# Fitting a helical minibinder to a DUF1285 protein

The site on this DUF1285 domain-containing protein from Pseudoteredinibacter posed a mixed chemical problem. Its strands and helices presented aliphatic and aromatic side chains, interspersed with prolines and polar or charged groups. A binder had to cover the nonpolar surface while leaving the polar groups either solvated or paired. All structures and outcomes described here came from computed predictions of the interface, and no affinity was measured.

Target sequence: MPSRNYQLRPMLDPEQLSQAIQQAAEPGKRPPVHLWNPDFSGDIDIRIAADGMWYHEGDPIKRLPLRALFASILKREGDDYFLVTPVEKWRITVERQVFSLNQMMELEDDGVYYLEFRNEIGEFVRLDAEHPIWFEEYGNQSVPCIEVRDGLSASLSRSVFYELVNLAQDCEGEMKVFSGGVGCSLGKVY

Starting minibinder, 65 residues: MSEREEAIEEALEELEKIGEEHPGNPIVRFLATNARIFASYAEEEEDDALEVVEEMLEDLEEFAS

Predicted complex (target, then binder):
């Protein structure tokens, strides 16, 4: 039977909590994980599968609010991914991209047309010059990807990609969609 | 004295207690250790901090079982 020999961490005292809360609670912002650099706390058996589902010790983490919370404190450092707070940093396992975006919206912001991709835990990104689509190869599978933020990337679901192809224009033999004032190639037209 | 604020504090104290009772369970300790930080962030985002903390308690109890 495997032994769980984790180093025990004392609960934060009131002063530590107050400092951590003040660092974390910048008004109107996502948690500023990029400012937090606590010591490495260890590995935690949390895995993000290729389809974007989260698992703990092999069981799915089904509750959306918990997945949204964990997603909000993800941090990538090189090829490693962590859940980070002001006081601790735990490494997790990520099989492919950390997110899967299965919804696409067309919108206009300040006169500019955008395609925006979203998922059920509230992660989203607009396609523009700073967030281009690229393709990752996994065996014979080509997976469309986009960076959501801070080195955290997403796959676009098959249904989203079909919607993109339906919007695409043939630009001199190349399928392109337009968003954020730029064209984005989806590959060659046959 | 707010009943809502008392409910939040009671839930946070229960989270901390469960965390102390499961020192070898990293996800339980993680949630318990950071519960006040997450609750404070929920209030800054105009979310329902009581609901967040109560949901965290449900999750933590499930992980601890």
């Amino acid at each position: 039977m495997p032994s769980r020999n984790y180093q025990l961490r004392p609960m934060l005292d009131p002063e530590q909590l107050s400092q951590a809360i003040q660092q974390a609670a910048e008004p109107g912002k996502r948690p500023p994980v990029h400012l937090w650099n606590p010591d490495f706390s260890g590995d935690i058996d949390i895995r993000i599968a290729a389809d974007g589902m989260w698992y703990h010790e092999g069981d799915p983490i089904k509750r959306l609010p918990l997945r949204a919370l964990f997603a909000s404190i993800l941090k990538r450092e090189g090829d490693d991914y962590f859940l980070v707070t002001p006081v601790e940093k735990w490494r997790i396992t990520v099989e492919r991209q950390v997110f899967s975006l299965n919804q696409m919206m067309e919108l206009e912001d300040d006169g500019v047309y955008y395609l925006e991709f979203r998922n059920e835990i509230g992660e989203f990104v607009r396609l523009d010059a700073e967030h281009p689509i690229w393709f990752e190869e996994y065996g014979n599978q080509s997976v469309p990807c986009i960076e959501v933020r801070d080195g955290l990337s997403a796959s676009l679901s098959r249904s989203v990609f079909y919607e993109l192809v339906n919007l695409a224009q043939d630009c001199e033999g190349e399928m392109k969609v337009f968003s954020g004032g730029v064209g984005c190639s989806l590959g060659k037209v046959y | 004295m707010s009943e809502r604020e008392e409910a939040i504090e009671e839930a946070l104290e229960e989270l901390e207690k469960i965390g102390e009772e499961h020192p070898g369970n990293p996800i339980v300790r993680f949630l318990a250790t950071n519960a006040r930080i997450f609750a404070s962030y929920a209030e800054e985002e105009e979310d329902d901090a009581l609901e967040v903390v109560e949901e965290m308690l449900e999750d933590l109890e499930e992980f601890a079982s």

In the starting model, the binder's second helix supplied most of the interface, laying Ile27, Phe30 and Phe38 against the hydrophobic surface around target Phe70 and Ile73. Its third helix reached target His56, Arg63 and Leu66.

## 1. Ala42Leu + Glu44Lys

Both mutations fell in helix 2, where Ala42 had no steady contact with the target and Glu44 rested on target Ala25. The pair was predicted to stabilize the complex, and this variant became the current lead.

Leu42 reached target Leu69, while Lys44 only grazed target Ala24, Ala25 and Pro27. The binder shifted, giving up the hydrogen bond from its Tyr41 to the backbone of target Lys29 and the salt bridge from its Glu58 to target Arg63. Extra nonpolar burial may have outweighed those losses, but neither mutation was tested alone.

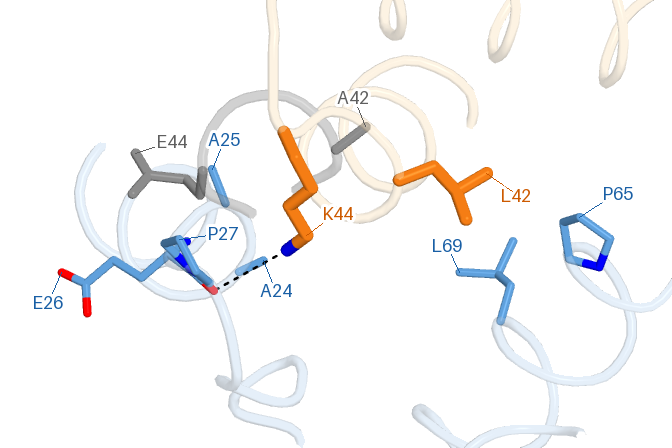
Ala42Leu and Glu44Lys near target Ala24, Ala25 and Leu69, with the old binder laid onto the new pose, old side chains in gray, new ones in orange and target residues in blue. In every panel, a dashed line is a polar contact in that particular model; the description keeps to bonds found in a majority of the models.

## 2. Phe38Leu

Binder Phe38, in helix 2, lay against target Leu69, Ile73 and Thr85. With leucine there, the modelled interaction got far weaker.

Leu38 still met Leu69 and Ile73 but fell short of Thr85. The pose moved, and binder Phe30 lost target Leu83, although new contacts formed with target Pro32 and Pro65. The larger ring probably helped seat the helix, and it was retained.

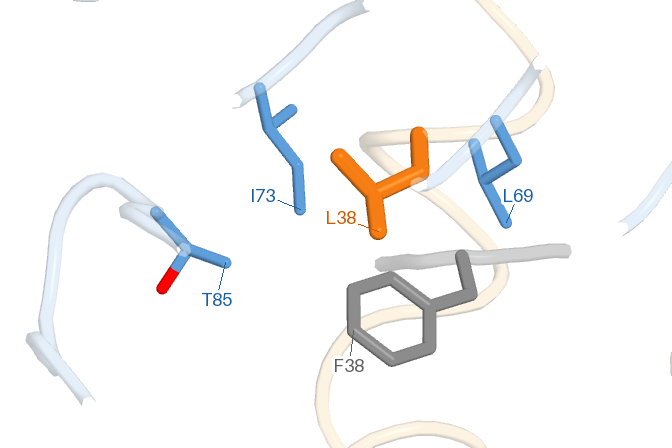
Phe38Leu beside target Leu69, Ile73 and Thr85.

## 3. Ile37Leu

The neighbouring binder residue, Ile37, touched target Leu8 and Pro86 in the current lead. Exchanging it for its isomer was predicted to be beneficial, and the mutation was carried forward.

Leu37 kept Pro86 and traded Leu8 for target Thr85. Since size and hydrophobicity hardly changed, the gain probably came from shape, with the branch point one carbon farther from the backbone.

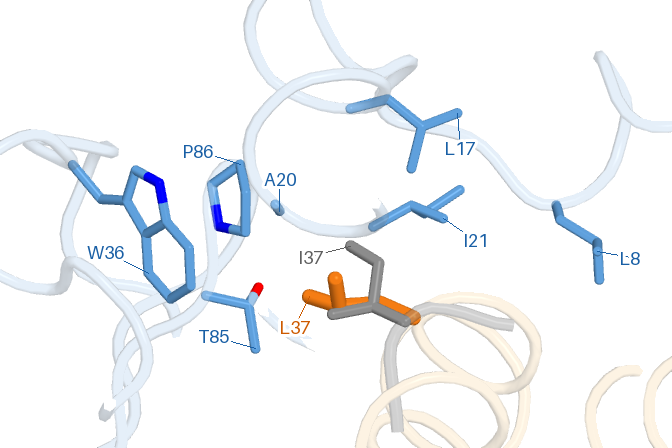
Ile37Leu among target Leu8, Ile21, Trp36, Thr85 and Pro86.

## 4. Tyr41Ile

One turn along helix 2, Tyr41 leaned on target Pro31. The isoleucine variant scored above the current lead and replaced it.

Ile41 held on to Pro31 and added target Ala24 and Leu69. Binder Lys44 now settled on target Ala25 and hydrogen-bonded to the Ala24 backbone, while binder Leu37 let go of target Pro86. With the tyrosine's hydrogen bond already gone, a compact aliphatic group apparently suited this nonpolar niche better.

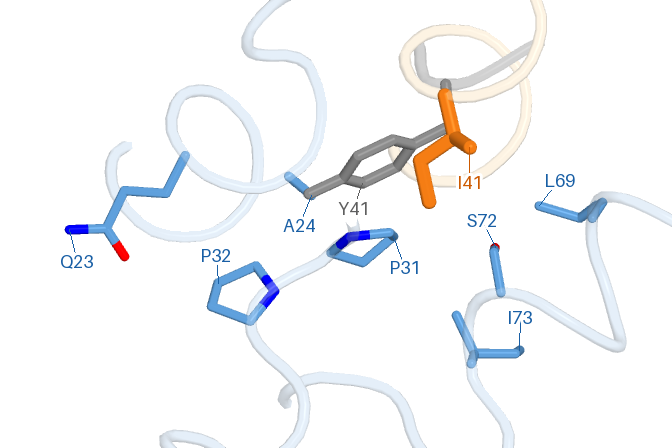
Tyr41Ile with target Ala24, Pro31 and Leu69.

## 5. Pro26Lys + Ser40Ala

Pro26, at the start of helix 2, sat on target Ile44 and Trp90, while binder Ser40 just brushed target Ile21 and Ala25. Together the mutations were predicted to be neutral, and neither was kept.

Lys26 preserved the proline's contacts and added a hydrogen bond to the backbone of target Asp43. Ala40 stayed marginal, and binder Leu37 regained target Pro86. The new hydrogen bond may have done little more than replace one to water.

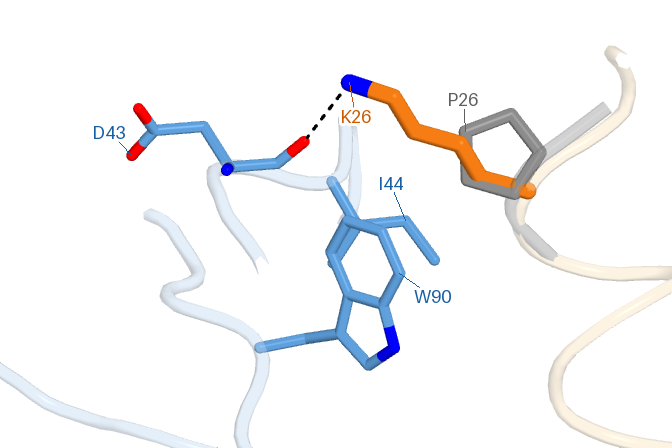
Pro26Lys next to target Asp43, Ile44 and Trp90.

## 6. Glu55Ile

On helix 3, Glu55 formed a salt bridge with target Arg63. Isoleucine was predicted to diminish binding, so the glutamate stayed.

Ile55 still lay against the arginine, which found a partner in binder Glu58. That substitute pairing seemingly did not make up for the carboxylate lost at position 55.

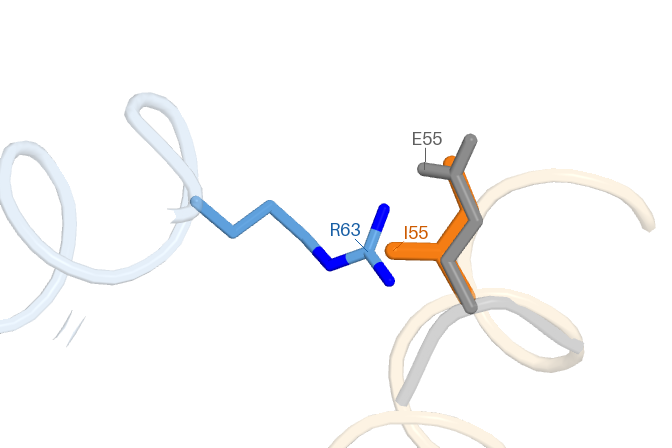
Glu55Ile beside target Arg63.

## 7. Glu45Met + Met56Leu

Glu45 in helix 2 had no lasting target contact, and Met56 in helix 3 skimmed target Arg63. This variant scored about level with the current lead and was set aside.

Met45 reached target Ala68, Leu56 remained at the fringe of Arg63, and binder Leu37 recovered target Pro86. The added contacts may have buried too little surface to matter, or the mutations may have offset each other.

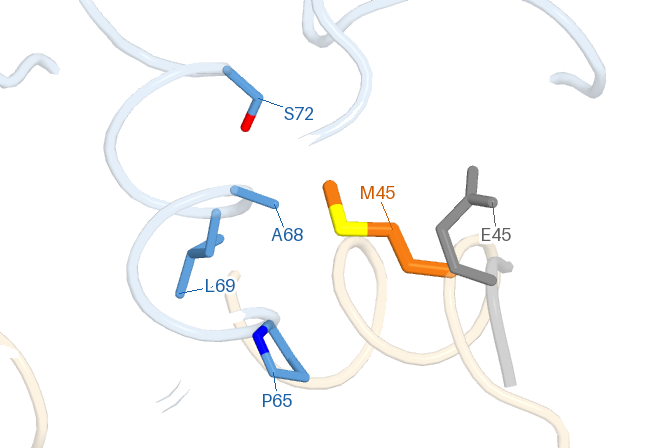
Glu45Met near target Pro65, Ala68, Leu69 and Ser72.

## 8. Phe30Ile + Leu37Met

Binder Phe30 occupied a pocket lined by target Ile44, Phe70, Ile73, Leu83, Thr85 and Trp90. Two turns along, Leu37 by now touched target Ile21, Trp36 and Thr85. Mutating both was predicted to destabilize the complex severely, and the variant was dropped.

Ile30 reached only Leu83 and Trp90, and Met37 lay on target Pro31 and Trp36. In the shifted pose, target Thr85 lost its hydrogen bond to binder Asn34 and its contact with Phe38. Gains elsewhere, including a salt bridge from binder Arg29 to target Glu88, did not compensate. An underfilled pocket was a plausible cause, although the methionine's share could not be separated.

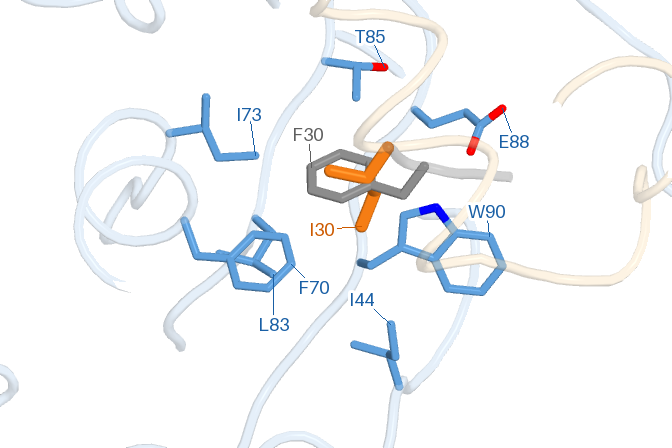
Phe30Ile surrounded by target Ile44, Phe70, Ile73, Leu83, Thr85 and Trp90.

## 9. Ile27Met + Glu45Met

Early in helix 2, Ile27 contacted target Ile46 and His56, whereas Glu45 at the far end had no steady partner. The double mutant scored far below the current lead, which stood.

Met27 added target Ile44 and Phe70, Met45 again found target Ala68, and binder Arg29 paired with target Glu88. However, binder Lys44 lost its hydrogen bonds to the backbone of target Ala24 and Lys29, and binder Asp59 came off target Leu66. Those losses may have cost more than the extra packing returned.

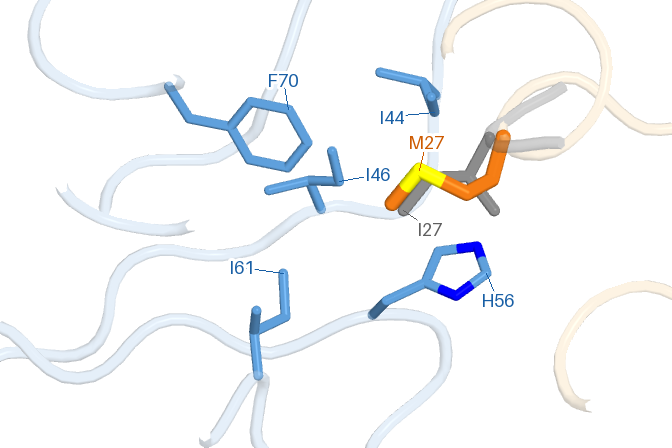
Ile27Met with target Ile44, Ile46, His56 and Phe70.

## 10. Glu10Arg

Glu10 sat on helix 1, without any persistent target contact. Reversing its charge left the modelled interaction essentially unchanged, and the mutation was not adopted. Arg10 found no partner either, presumably because it lay too far from the interface.

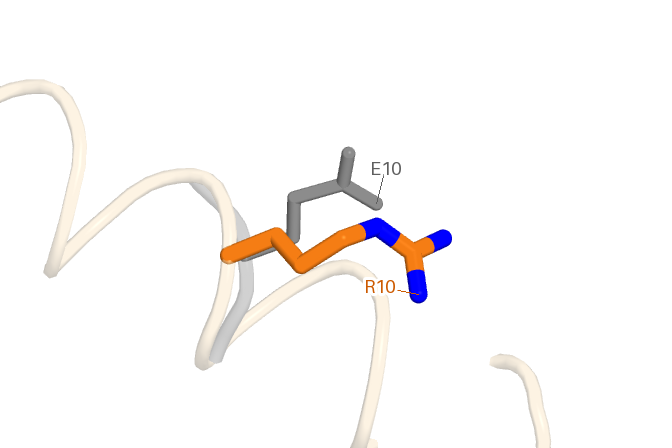
Glu10Arg, with no target residue near enough to be drawn.

## 11. Asp59Val

Asp59 on helix 3 nestled against target Arg63 and Leu66, forming a salt bridge with the arginine. Valine was predicted to be strongly deleterious and was discarded.

Val59 made only glancing contact with either residue. Binder Glu58 again paired with Arg63, and again this brought no rescue, suggesting that the placement of the acid mattered as well as its charge.

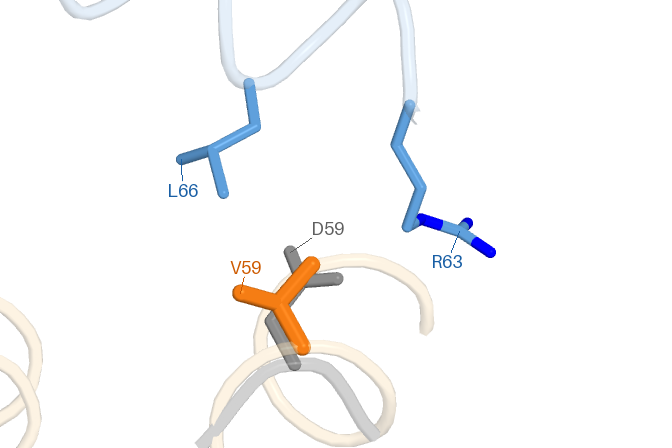
Asp59Val beside target Arg63 and Leu66.

## 12. Phe30Trp + Asn34Phe

Binder Phe30 filled the hydrophobic pocket, and Asn34, one turn away, hydrogen-bonded to target Thr85 and Glu88. Enlarging both was predicted to diminish binding sharply, and the current lead remained.

The binder could not be placed reliably, so there were no new contacts to interpret. Tryptophan may have crowded the pocket, and phenylalanine could not have supplied the amide's hydrogen bonds, but either explanation was conjecture.

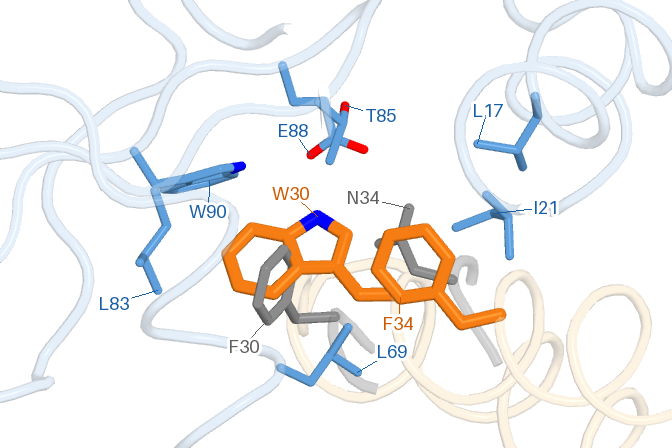
Phe30Trp and Asn34Phe with target Leu83, Thr85, Glu88 and Trp90.

## 13. Thr33Asn

Thr33 in helix 2 rested against target Glu88. Asparagine made no appreciable difference to predicted binding and was not carried forward.

Asn33 hydrogen-bonded to Glu88 and touched target Arg9. The cost of desolvating these polar groups may have cancelled the benefit.

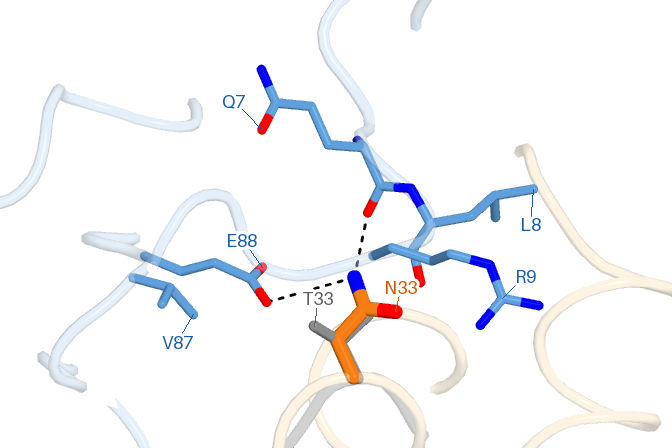
Thr33Asn near target Arg9, Val87 and Glu88.

## 14. Ile27Met

Binder Ile27, lying on target Ile46 and His56, was now mutated alone. The change was predicted to be neutral, and isoleucine was retained.

Met27 once more extended to target Ile44 and Phe70, to no advantage. Since Glu45Met had also been tolerated alongside Met56Leu, the large loss in variant 9 seemed to arise from combining Met27 with Met45. The contacts did not reveal how such distant positions might be coupled.

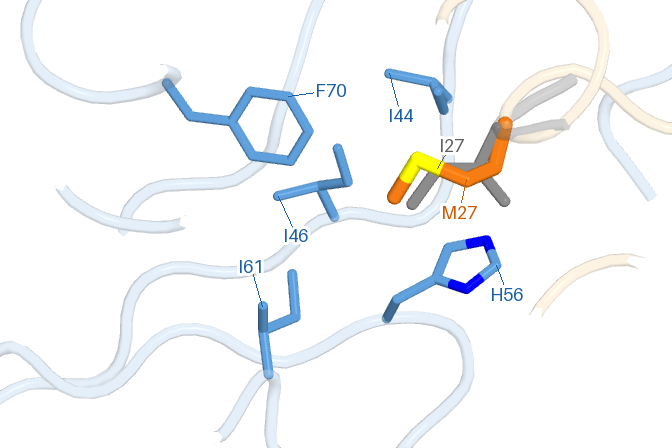
Ile27Met among target Ile44, Ile46, His56, Ile61 and Phe70.

## 15. Arg29Leu

Arg29 in helix 2 made only slight contact with target Trp90. The leucine variant scored on a par with the current lead and did not replace it.

Leu29 merely brushed target Tyr6 and Glu88, so probably neither side chain was buried enough to contribute much.

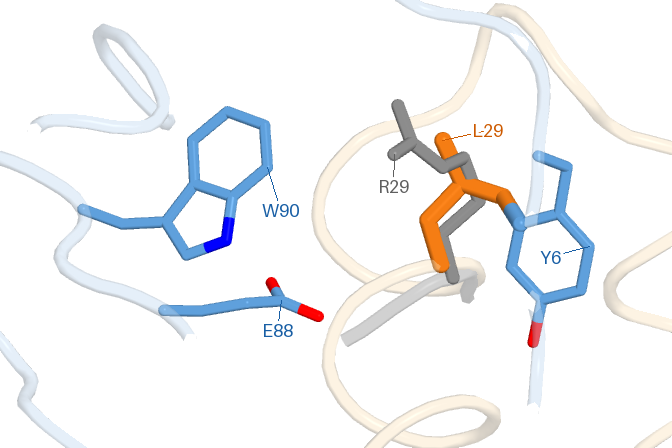
Arg29Leu near target Tyr6, Glu88 and Trp90.

## The resulting design

The best design overall was variant 4, carrying Ile37Leu + Tyr41Ile + Ala42Leu + Glu44Lys. It scored far above the starting binder, and its interface was predicted with confidence.

Final sequence: MSEREEAIEEALEELEKIGEEHPGNPIVRFLATNARLFASILEKEEDDALEVVEEMLEDLEEFAS

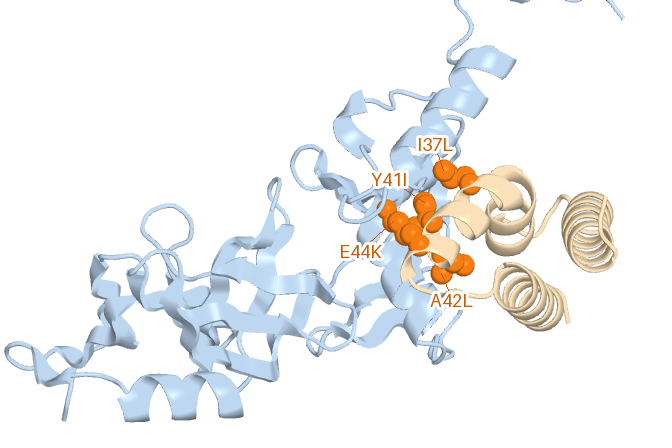
The whole final complex, with the target in pale blue, the binder in pale orange and the side chains that differ from the start as orange spheres.

## What this target wanted from a binder

The predictions favored phenylalanines at binder positions 30 and 38, covering the nonpolar surface around target Ile73, with Asn34 between them hydrogen-bonding to target Thr85 and Glu88. The gains all came farther along helix 2, from leucine at 37, isoleucine at 41, and Leu42 and Lys44 introduced as a pair. On helix 3, the models preferred acids at both 55 and 59, facing target Arg63.

Added contacts from binder positions 26, 27, 33 and 45 brought no predicted benefit in the variants tried. The changes to avoid were shrinking Phe38, making either acid hydrophobic, and combining methionines at 27 and 45. Replacing Phe30 with a smaller or larger residue was also disfavored, though each was tested only alongside another mutation. Overall, the predictions favored an intact aromatic core, well-fitted aliphatic side chains beside it, and polar partners for the target's Thr85, Glu88 and Arg63.